# A nanobody against the helical face of a STAS-like domain

A tyrosine on a loop, just beyond the end of a helix, is the only aromatic residue at the site considered here. The rest of the site is helical, with leucines set among arginines and acidic side chains. It belongs to a STAS-like domain-containing protein from a Hyphomicrobiales bacterium, and the binder was a nanobody (VHH). Every structure and every shift in binding described below came from computation, not from experiment.

Target sequence: MIRVLDIVPSADTTEQGLALLTHLLRGLRQEGDVVISFDGLRTATPSFVNASFVELLRDYPLEEIKRRVKVVKSTRLINEVIKERLFREAKLRAA

Starting nanobody: QVQLQESGGGLVQAGGSLRLSCAASGNIRGILFMGWYRQAPGKEREFVAAIYVNGITDYADSVKGRFTISRDNAKNTVYLQMNSLKPEDTAVYYCASYNGRYWGQGTQVTVSS

Structure prediction before any mutation:
């Protein structure tokens, strides 16, 4: 399990998102699921989400991301930003 | 599709060095990581090294301190500098990307004693 606050002090910037991306990629290189905890965070910016979760679409299809990347201890606001940004980018690539 | 082309393999004496290259082409928009795996005859393919988009690197314990992975983004090429080579490093070395879904054809490394 990867806890966002163990990696970065907040979920606000592109640089913070890139730090999380590295941990996502290390996890995805191995077999099994990658579990990300947002414990202690109430929000995440689009900049953070774009640089972390959305960047995975360059190497991974959306269906694999949905299956293998599990978000826990999150908020509705964080989940909405992640979902909206991922699905928008995946739809643009399919069009 | 992504195409991966390895080069730089060969025969070298123990203690010697080789530098492997992996050039990526095709639909390579922002490859997030590239890595090296190896397979000796009769053995399963094993992880050697990886480099991520932010430049962080990972190594198998058996090569740590002897091998260095690096990337030239302008050439879309990843290098594996292999120093202090041992006979047990003998294998076909494969470049891989996209969570191991794309593989090169392999390059033979043979380390003689």
């Amino acid at each position: 399990m990867i806890r966002v606050l163990d990696i970065v002090p907040s979920a606000d910037t592109t640089e913070q998102g890139l730090a999380l991306l590295t941990h996502l990629l290390r996890g995805l290189r191995q077999e099994g699921d990658v579990v990300i905890s947002f414990d202690g965070l109430r929000t995440a910016t689009p900049s953070f989400v774009n640089a972390s979760f959305v960047e995975l679409l360059r190497d991974y299809p959306l269906e694999e991301i949905k299956r293998r990347v599990k978000v826990v201890k999150s908020t509705r606001l964080i989940n909405e930003v992640i979902k909206e940004r991922l699905f928008r980018e995946a739809k643009l690539r399919a069009a | 599709q992504v195409q991966l082309q390895e080069s730089g393999g060969g025969l070298v004496q123990a203690g010697g060095s080789l530098r492997l290259s992996c050039a990526a082409s095709g639909n390579i928009r922002g490859i997030l990581f590239m890595g090296w795996y190896r397979q000796a005859p009769g053995k399963e393919r094993e992880f050697v090294a990886a480099i991520y988009v932010n430049g962080i690197t990972d190594y198998a314990d058996s090569v740590k301190g002897r091998f260095t992975i690096s990337r030239d983004n302008a050439k879309n090429t990843v290098y594996l500098q292999m120093n202090s080579l041992k006979p047990e490093d003998t294998a076909v070395y494969y470049c891989a990307s996209y969570n191991g879904r794309y593989w090169g054809q392999g390059t033979q490394v043979t380390v003689s004693s």

Residues are numbered sequentially along each chain, not by an antibody scheme. In each trial, a script altered the best design so far, the incumbent, and the variant was compared with it. The starting nanobody could not be placed on the target with confidence.

## The CDR loops

The first trial, Y98D in CDR3, was predicted to be harmful. It exchanged a large aromatic ring for a short, negatively charged side chain. Neither design had a reliable pose, so no particular contact could account for the result, and the change was dropped.

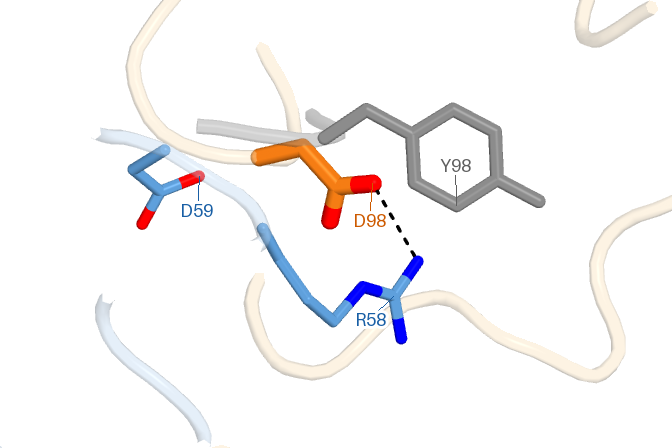
Y98D near target R58 and D59, with the old binder laid onto the new pose, the old side chain in gray, the new one in orange and target residues in blue. Each close-up shows one of several predicted models, with close polar atoms joined by dashes; the text goes by what most predictions agree on, which may be fewer bonds.

With D58G in CDR2, predicted affinity decreased. Glycine removes the negative charge and loosens the backbone, but the complex remained too uncertain to show whether either mattered. The binder kept D58.

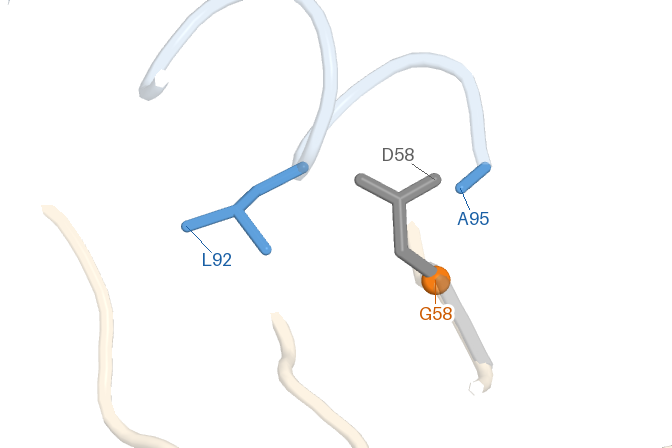
D58G with target L92 and A95, the old binder superimposed on the new pose.

N99S in CDR3 was predicted to be harmless, though no improvement. In the variant, the serine hydrogen-bonded to target Y60 and lay against it. A definable contact was thus not enough to give an advantage, and the starting design remained the incumbent.

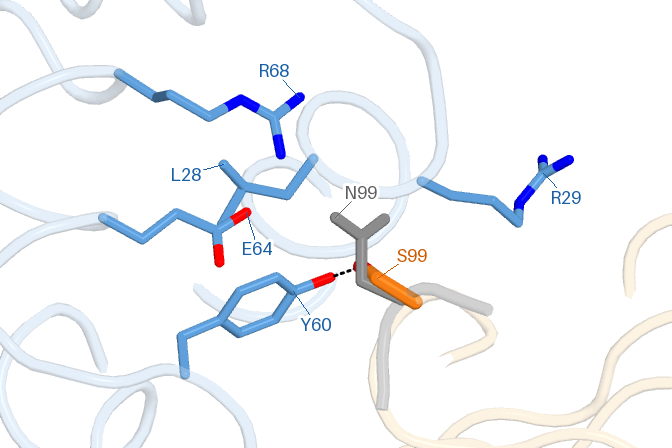
N99S with target L28, R29, Y60, E64 and R68.

The combination of L32S in CDR1, Y52F in CDR2 and R101G in CDR3 underperformed in silico. It removed a hydrophobic side chain, a phenolic hydroxyl and a positive charge at once. With no dependable pose before or after, the loss could not be assigned to any one of them, and all were discarded.

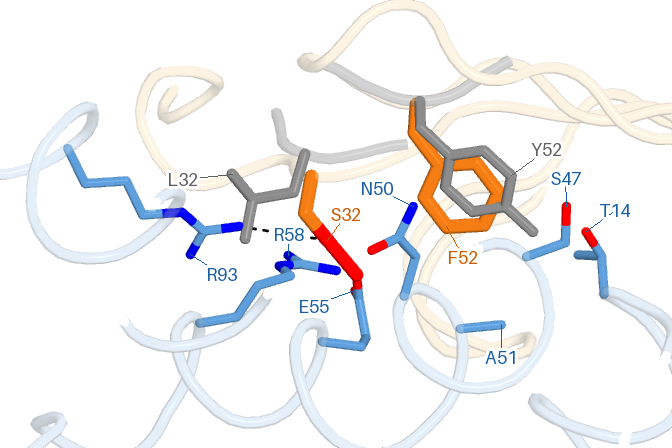
L32S and Y52F with target T14, S47, N50, A51, E55, R58 and R93, the old binder laid onto the new pose.

I56L in CDR2 was predicted to be tolerated, with binding about the same. The change only moves a branch within a hydrophobic side chain of the same size. The pose stayed unresolved, and the variant was not adopted.

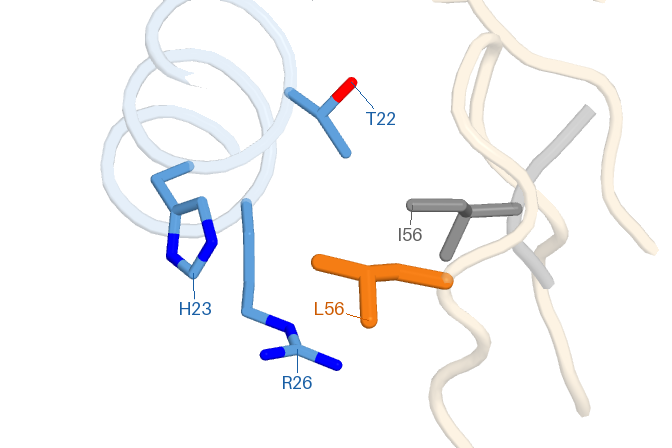
I56L with target T22, H23 and R26.

The nanobody carrying L32Q alone was predicted to bind more weakly. Glutamine put a polar amide in place of a hydrocarbon tip in CDR1. This suggested a preference for a nonpolar residue there, although neither model was certain enough to identify a partner. Leucine was retained.

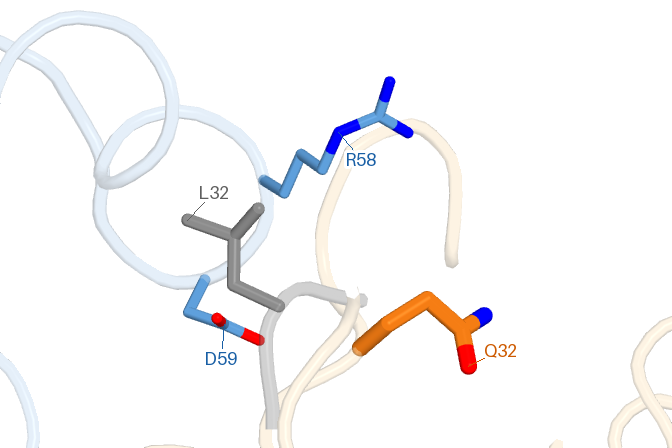
L32Q near target R58 and D59, the old binder superimposed on the new pose.

R101F was predicted to be damaging. A flexible, charged side chain in CDR3 became a rigid, nonpolar ring, but the models again offered no trustworthy contacts to explain the loss. The arginine stayed.

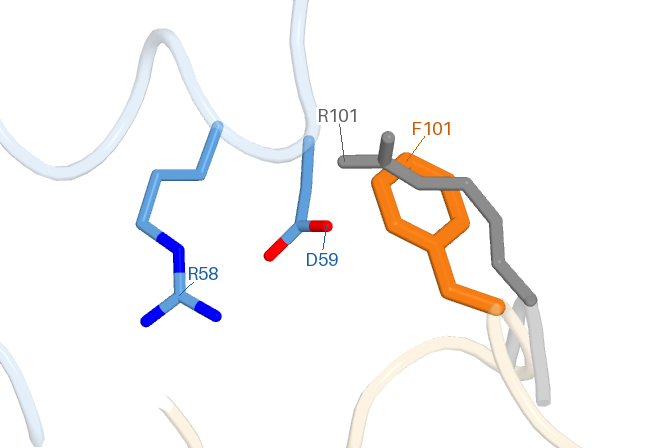
R101F with target R58 and D59, the old binder laid onto the new pose.

## CDR3 and CDR1 at target D59

Y98S was predicted to bind more tightly than the starting design. The nanobody now had a credible pose, in which S98 rested against target D59 and hydrogen-bonded to it. A small hydroxyl donor is a natural partner for a carboxylate. By inference, tyrosine had been too bulky for this arrangement, while the aspartate tried earlier would have set one negative charge against another. The Y98S variant became the incumbent.

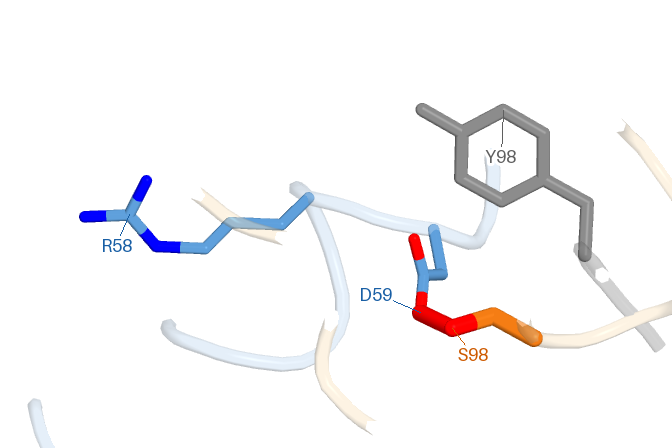
Y98S with target R58 and D59.

Predicted affinity decreased with L32M. In the incumbent, binder L32 lay against target L25, E55, R58 and D59, and its backbone hydrogen-bonded to D59. With methionine, the pose became uncertain. Since methionine is also nonpolar, the position appeared to need more than hydrophobicity, perhaps the compact, branched shape of leucine. The change was rejected.

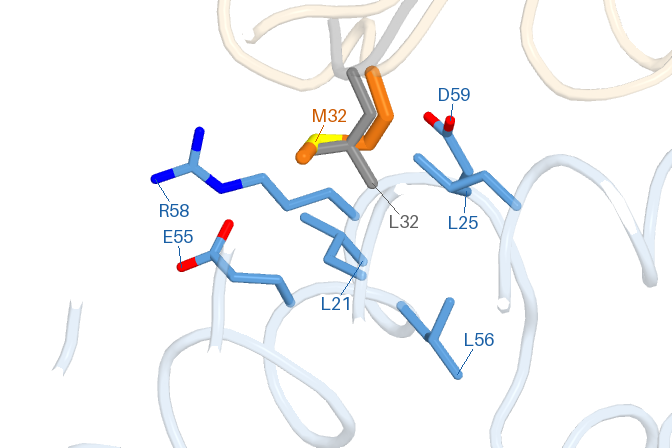
L32M with target L21, L25, E55, L56, R58 and D59.

## CDR1 and CDR2 along the helix bearing target L25

F33W in CDR1, made together with V53I and I56V in CDR2, outperformed the incumbent in silico. Binder F33 had packed against target L25 and R29. Tryptophan kept the R29 contact, left L25 and gained a hydrogen bond to target Y60, something its indole NH can provide and a phenyl ring cannot.

In CDR2, V53 had made no consistent contact, and I53 only grazed target L21 and R58. V56 sat against target T22, as I56 had. Elsewhere, binder R101 gained a salt bridge to target E64. The tryptophan's hydrogen bond was a plausible contributor, but the changes were not tested separately, so the credit belonged to the set. All three were carried forward.

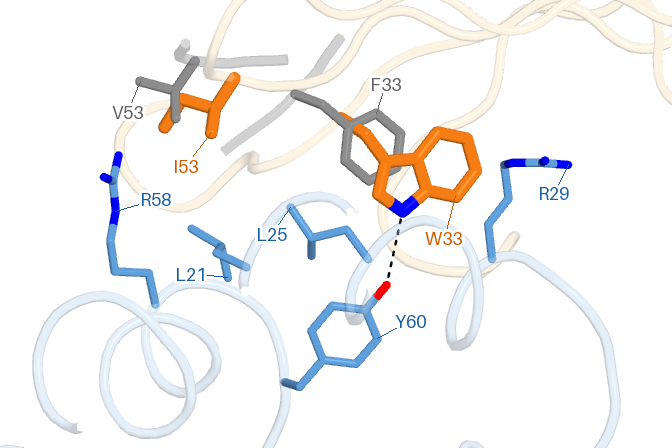
F33W and V53I with target L21, L25, R29, R58 and Y60.

W33L was then predicted to be harmful. Leucine touched target L25 but gave up both the packing on target R29 and the hydrogen bond to Y60. Binder N99 also lost a hydrogen bond to target E64, and binder R101 a salt bridge to D59. The result suggested that the position benefited from a broad ring that could lie against an arginine and also donate a hydrogen bond. Tryptophan was kept, although this comparison did not establish its advantage over the original phenylalanine.

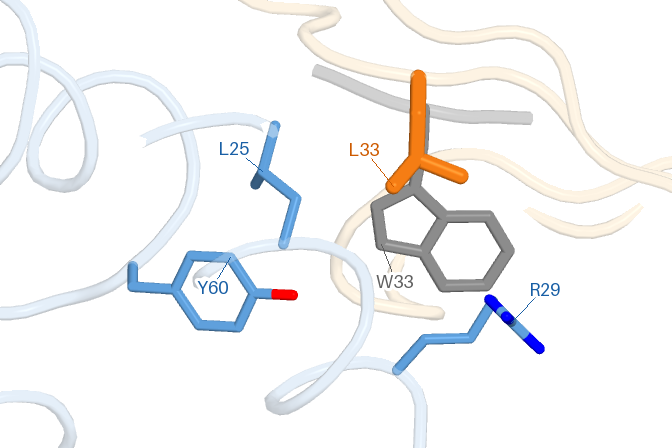
W33L with target L25, R29 and Y60.

## CDR3 beside target Y60

With N99A, predicted affinity increased greatly. The asparagine had packed on target Y60 and hydrogen-bonded to target E64, whereas alanine merely brushed D59. The new contacts were made by other binder residues: W33 now packed on target L25, and S98 on both D59 and Y60. Meanwhile, binder R29 lost a backbone hydrogen bond to target R58, and binder R101 lost its hydrogen bond and salt bridge to D59.

A reasonable inference is that the smaller side chain let its neighbours settle more closely onto the target, which outweighed the lost polar contacts. Serine, also small, had brought no gain here, but it was polar and had been tried before the changes at positions 98 and 33. The N99A variant became the incumbent.

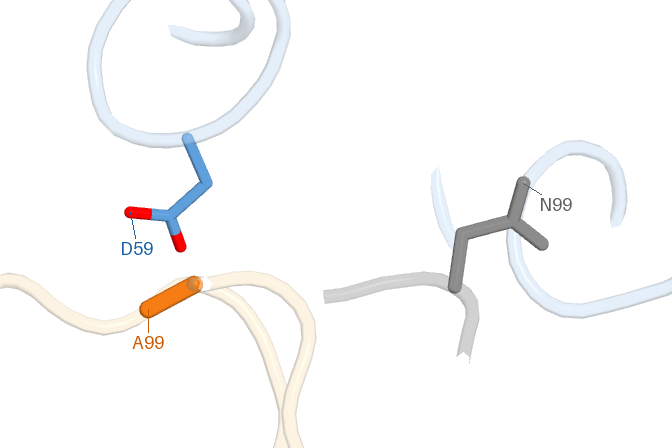
N99A with target D59, the old binder laid onto the new pose.

## The residues around target L25 and R58

L32R was predicted to be severely damaging. Binder L32 by then sat among target L25, L56, R58, D59 and Y60, still with its backbone hydrogen bond to D59. Arginine left no reliable pose. Although acidic residues were nearby, a long, charged side chain probably suited neither the leucines lining this spot nor the positive charge of target R58. The incumbent was unchanged.

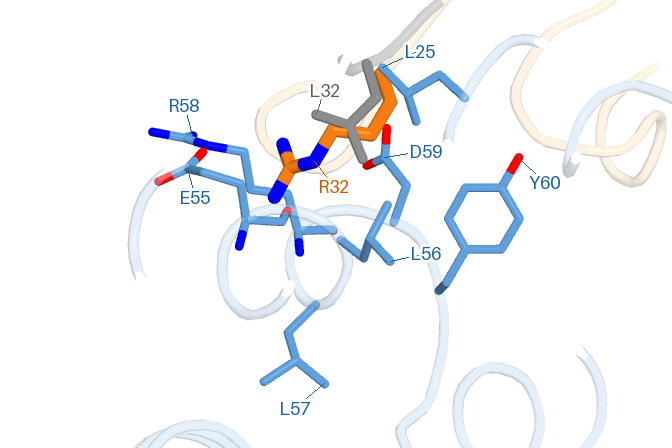
L32R with target L25, E55, L56, L57, R58, D59 and Y60, the variant laid onto the earlier design's pose.

N54K in CDR2 was predicted to be tolerated, leaving binding essentially level. The asparagine's hydrogen bond to target T22 gave way to lysine packing on target L18, and binder G30 gained a backbone hydrogen bond to target R58. These exchanges may have roughly cancelled, and N54 was retained.

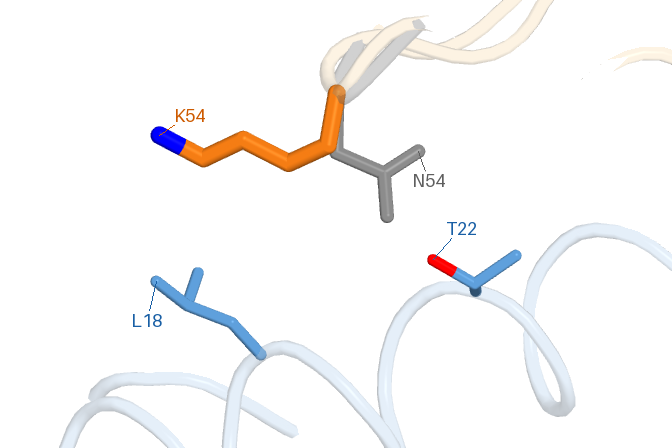
N54K with target L18 and T22.

The L32F variant was predicted to bind far more weakly. The leucine's snug contacts and its backbone hydrogen bond to target D59 were replaced by an uncertain pose. Phenylalanine is hydrophobic, but its rigid ring was presumably too large or too flat for the space. Read alongside glutamine, methionine and arginine, it pointed to a need for both nonpolar character and the shape of leucine, which stayed.

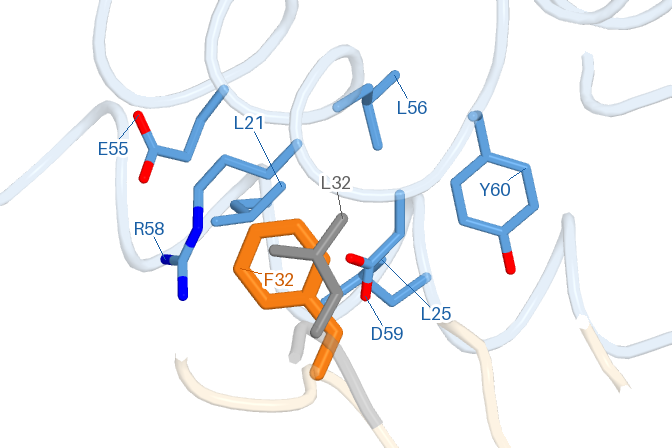
L32F with target L21, L25, E55, L56, R58, D59 and Y60.

Changing the binder's own arginine in CDR1, R29S, made no appreciable difference to predicted affinity. Neither side chain held a steady contact with the target, which fitted the neutral result. A salt bridge appeared between binder R101 and target E64 without evident benefit, and the change was not kept.

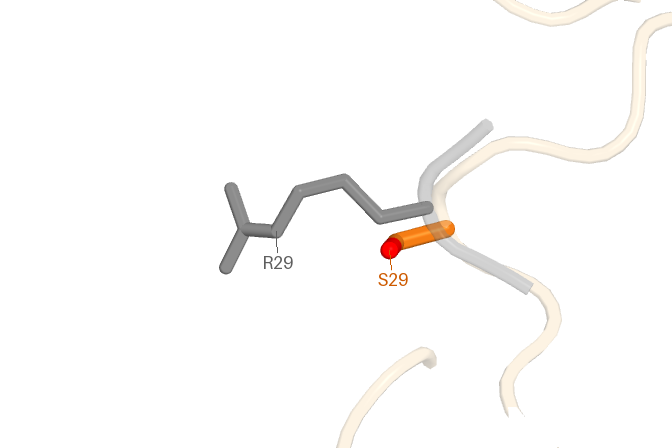
R29S in the binder, with no target residue close enough to be drawn.

G30R in CDR1, combined with S98G and R101K in CDR3, underperformed in silico by a wide margin. Binder G30 had lightly touched target R58 and D59, and R30 made a backbone hydrogen bond to R58. Glycine at 98 lost the serine's hydrogen bond to D59 and its packing on D59 and Y60, leaving only a glancing contact with D59. Neither residue at 101 engaged the target steadily.

Binder A99 gained packing on Y60, but L32 lost both its contact with that tyrosine and its backbone hydrogen bond to D59. The weakened hold on target D59 was a likely cause of the decline, though no single change could be blamed. All three were rejected.

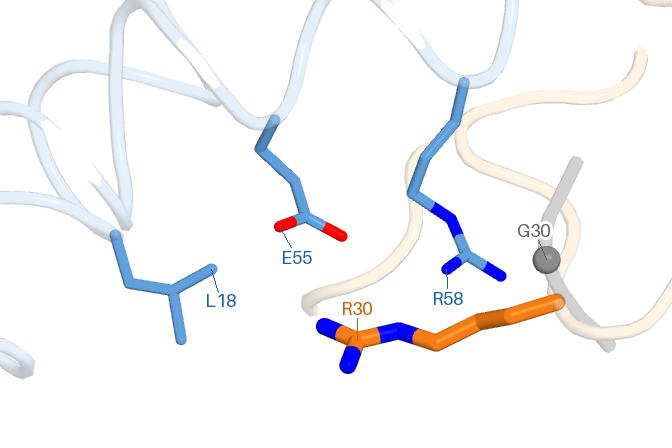
G30R with target L18, E55 and R58.

## The interface as a whole

The best design was the incumbent established by N99A, which carried F33W, V53I, I56V, Y98S and N99A. It was predicted to bind far more tightly than the starting nanobody, and its interface was modelled with confidence.

Final nanobody: QVQLQESGGGLVQAGGSLRLSCAASGNIRGILWMGWYRQAPGKEREFVAAIYINGVTDYADSVKGRFTISRDNAKNTVYLQMNSLKPEDTAVYYCASSAGRYWGQGTQVTVSS

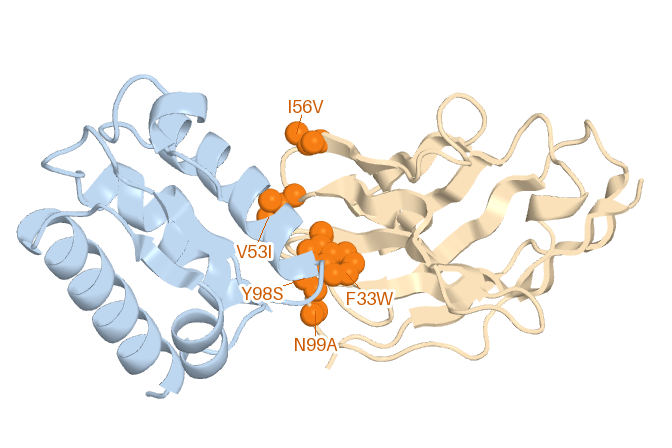
The final complex, with the target in pale blue, the binder in pale orange and the side chains that differ from the start as orange spheres.

The predictions favored an interface built around target L25, D59 and Y60. At binder position 32 they favored leucine, nestled among these residues and target L56 and R58, with its backbone bonded to D59. Position 33 suited tryptophan, spanning target L25 and R29 and hydrogen-bonding to Y60. In CDR3, the preferred pairing was a small hydroxyl donor at 98, facing D59, and a small nonpolar residue at 99.

CDR2 and the framework completed the modelled interface, though their roles were less directly tested. Binder D58 formed salt bridges with target R26 and R29. Binder Y52 packed on target L25 and R26 and hydrogen-bonded to R29, against which framework F47 also lay. Binder N54 and V56 met target T22. An acid and aromatic rings thus faced the target's arginines, while binder positions 54 and 29 each accepted a quite different side chain.

The predictions argued against polar, charged, unbranched or aromatic replacements for L32, against shrinking W33 to leucine, and against an acid or a bulky ring at 98. They gave little reason to pursue salt bridges from R101, which came and went without tracking the outcome. What they favored was a close fit around target L25, D59 and Y60, even at the cost of polar contacts elsewhere.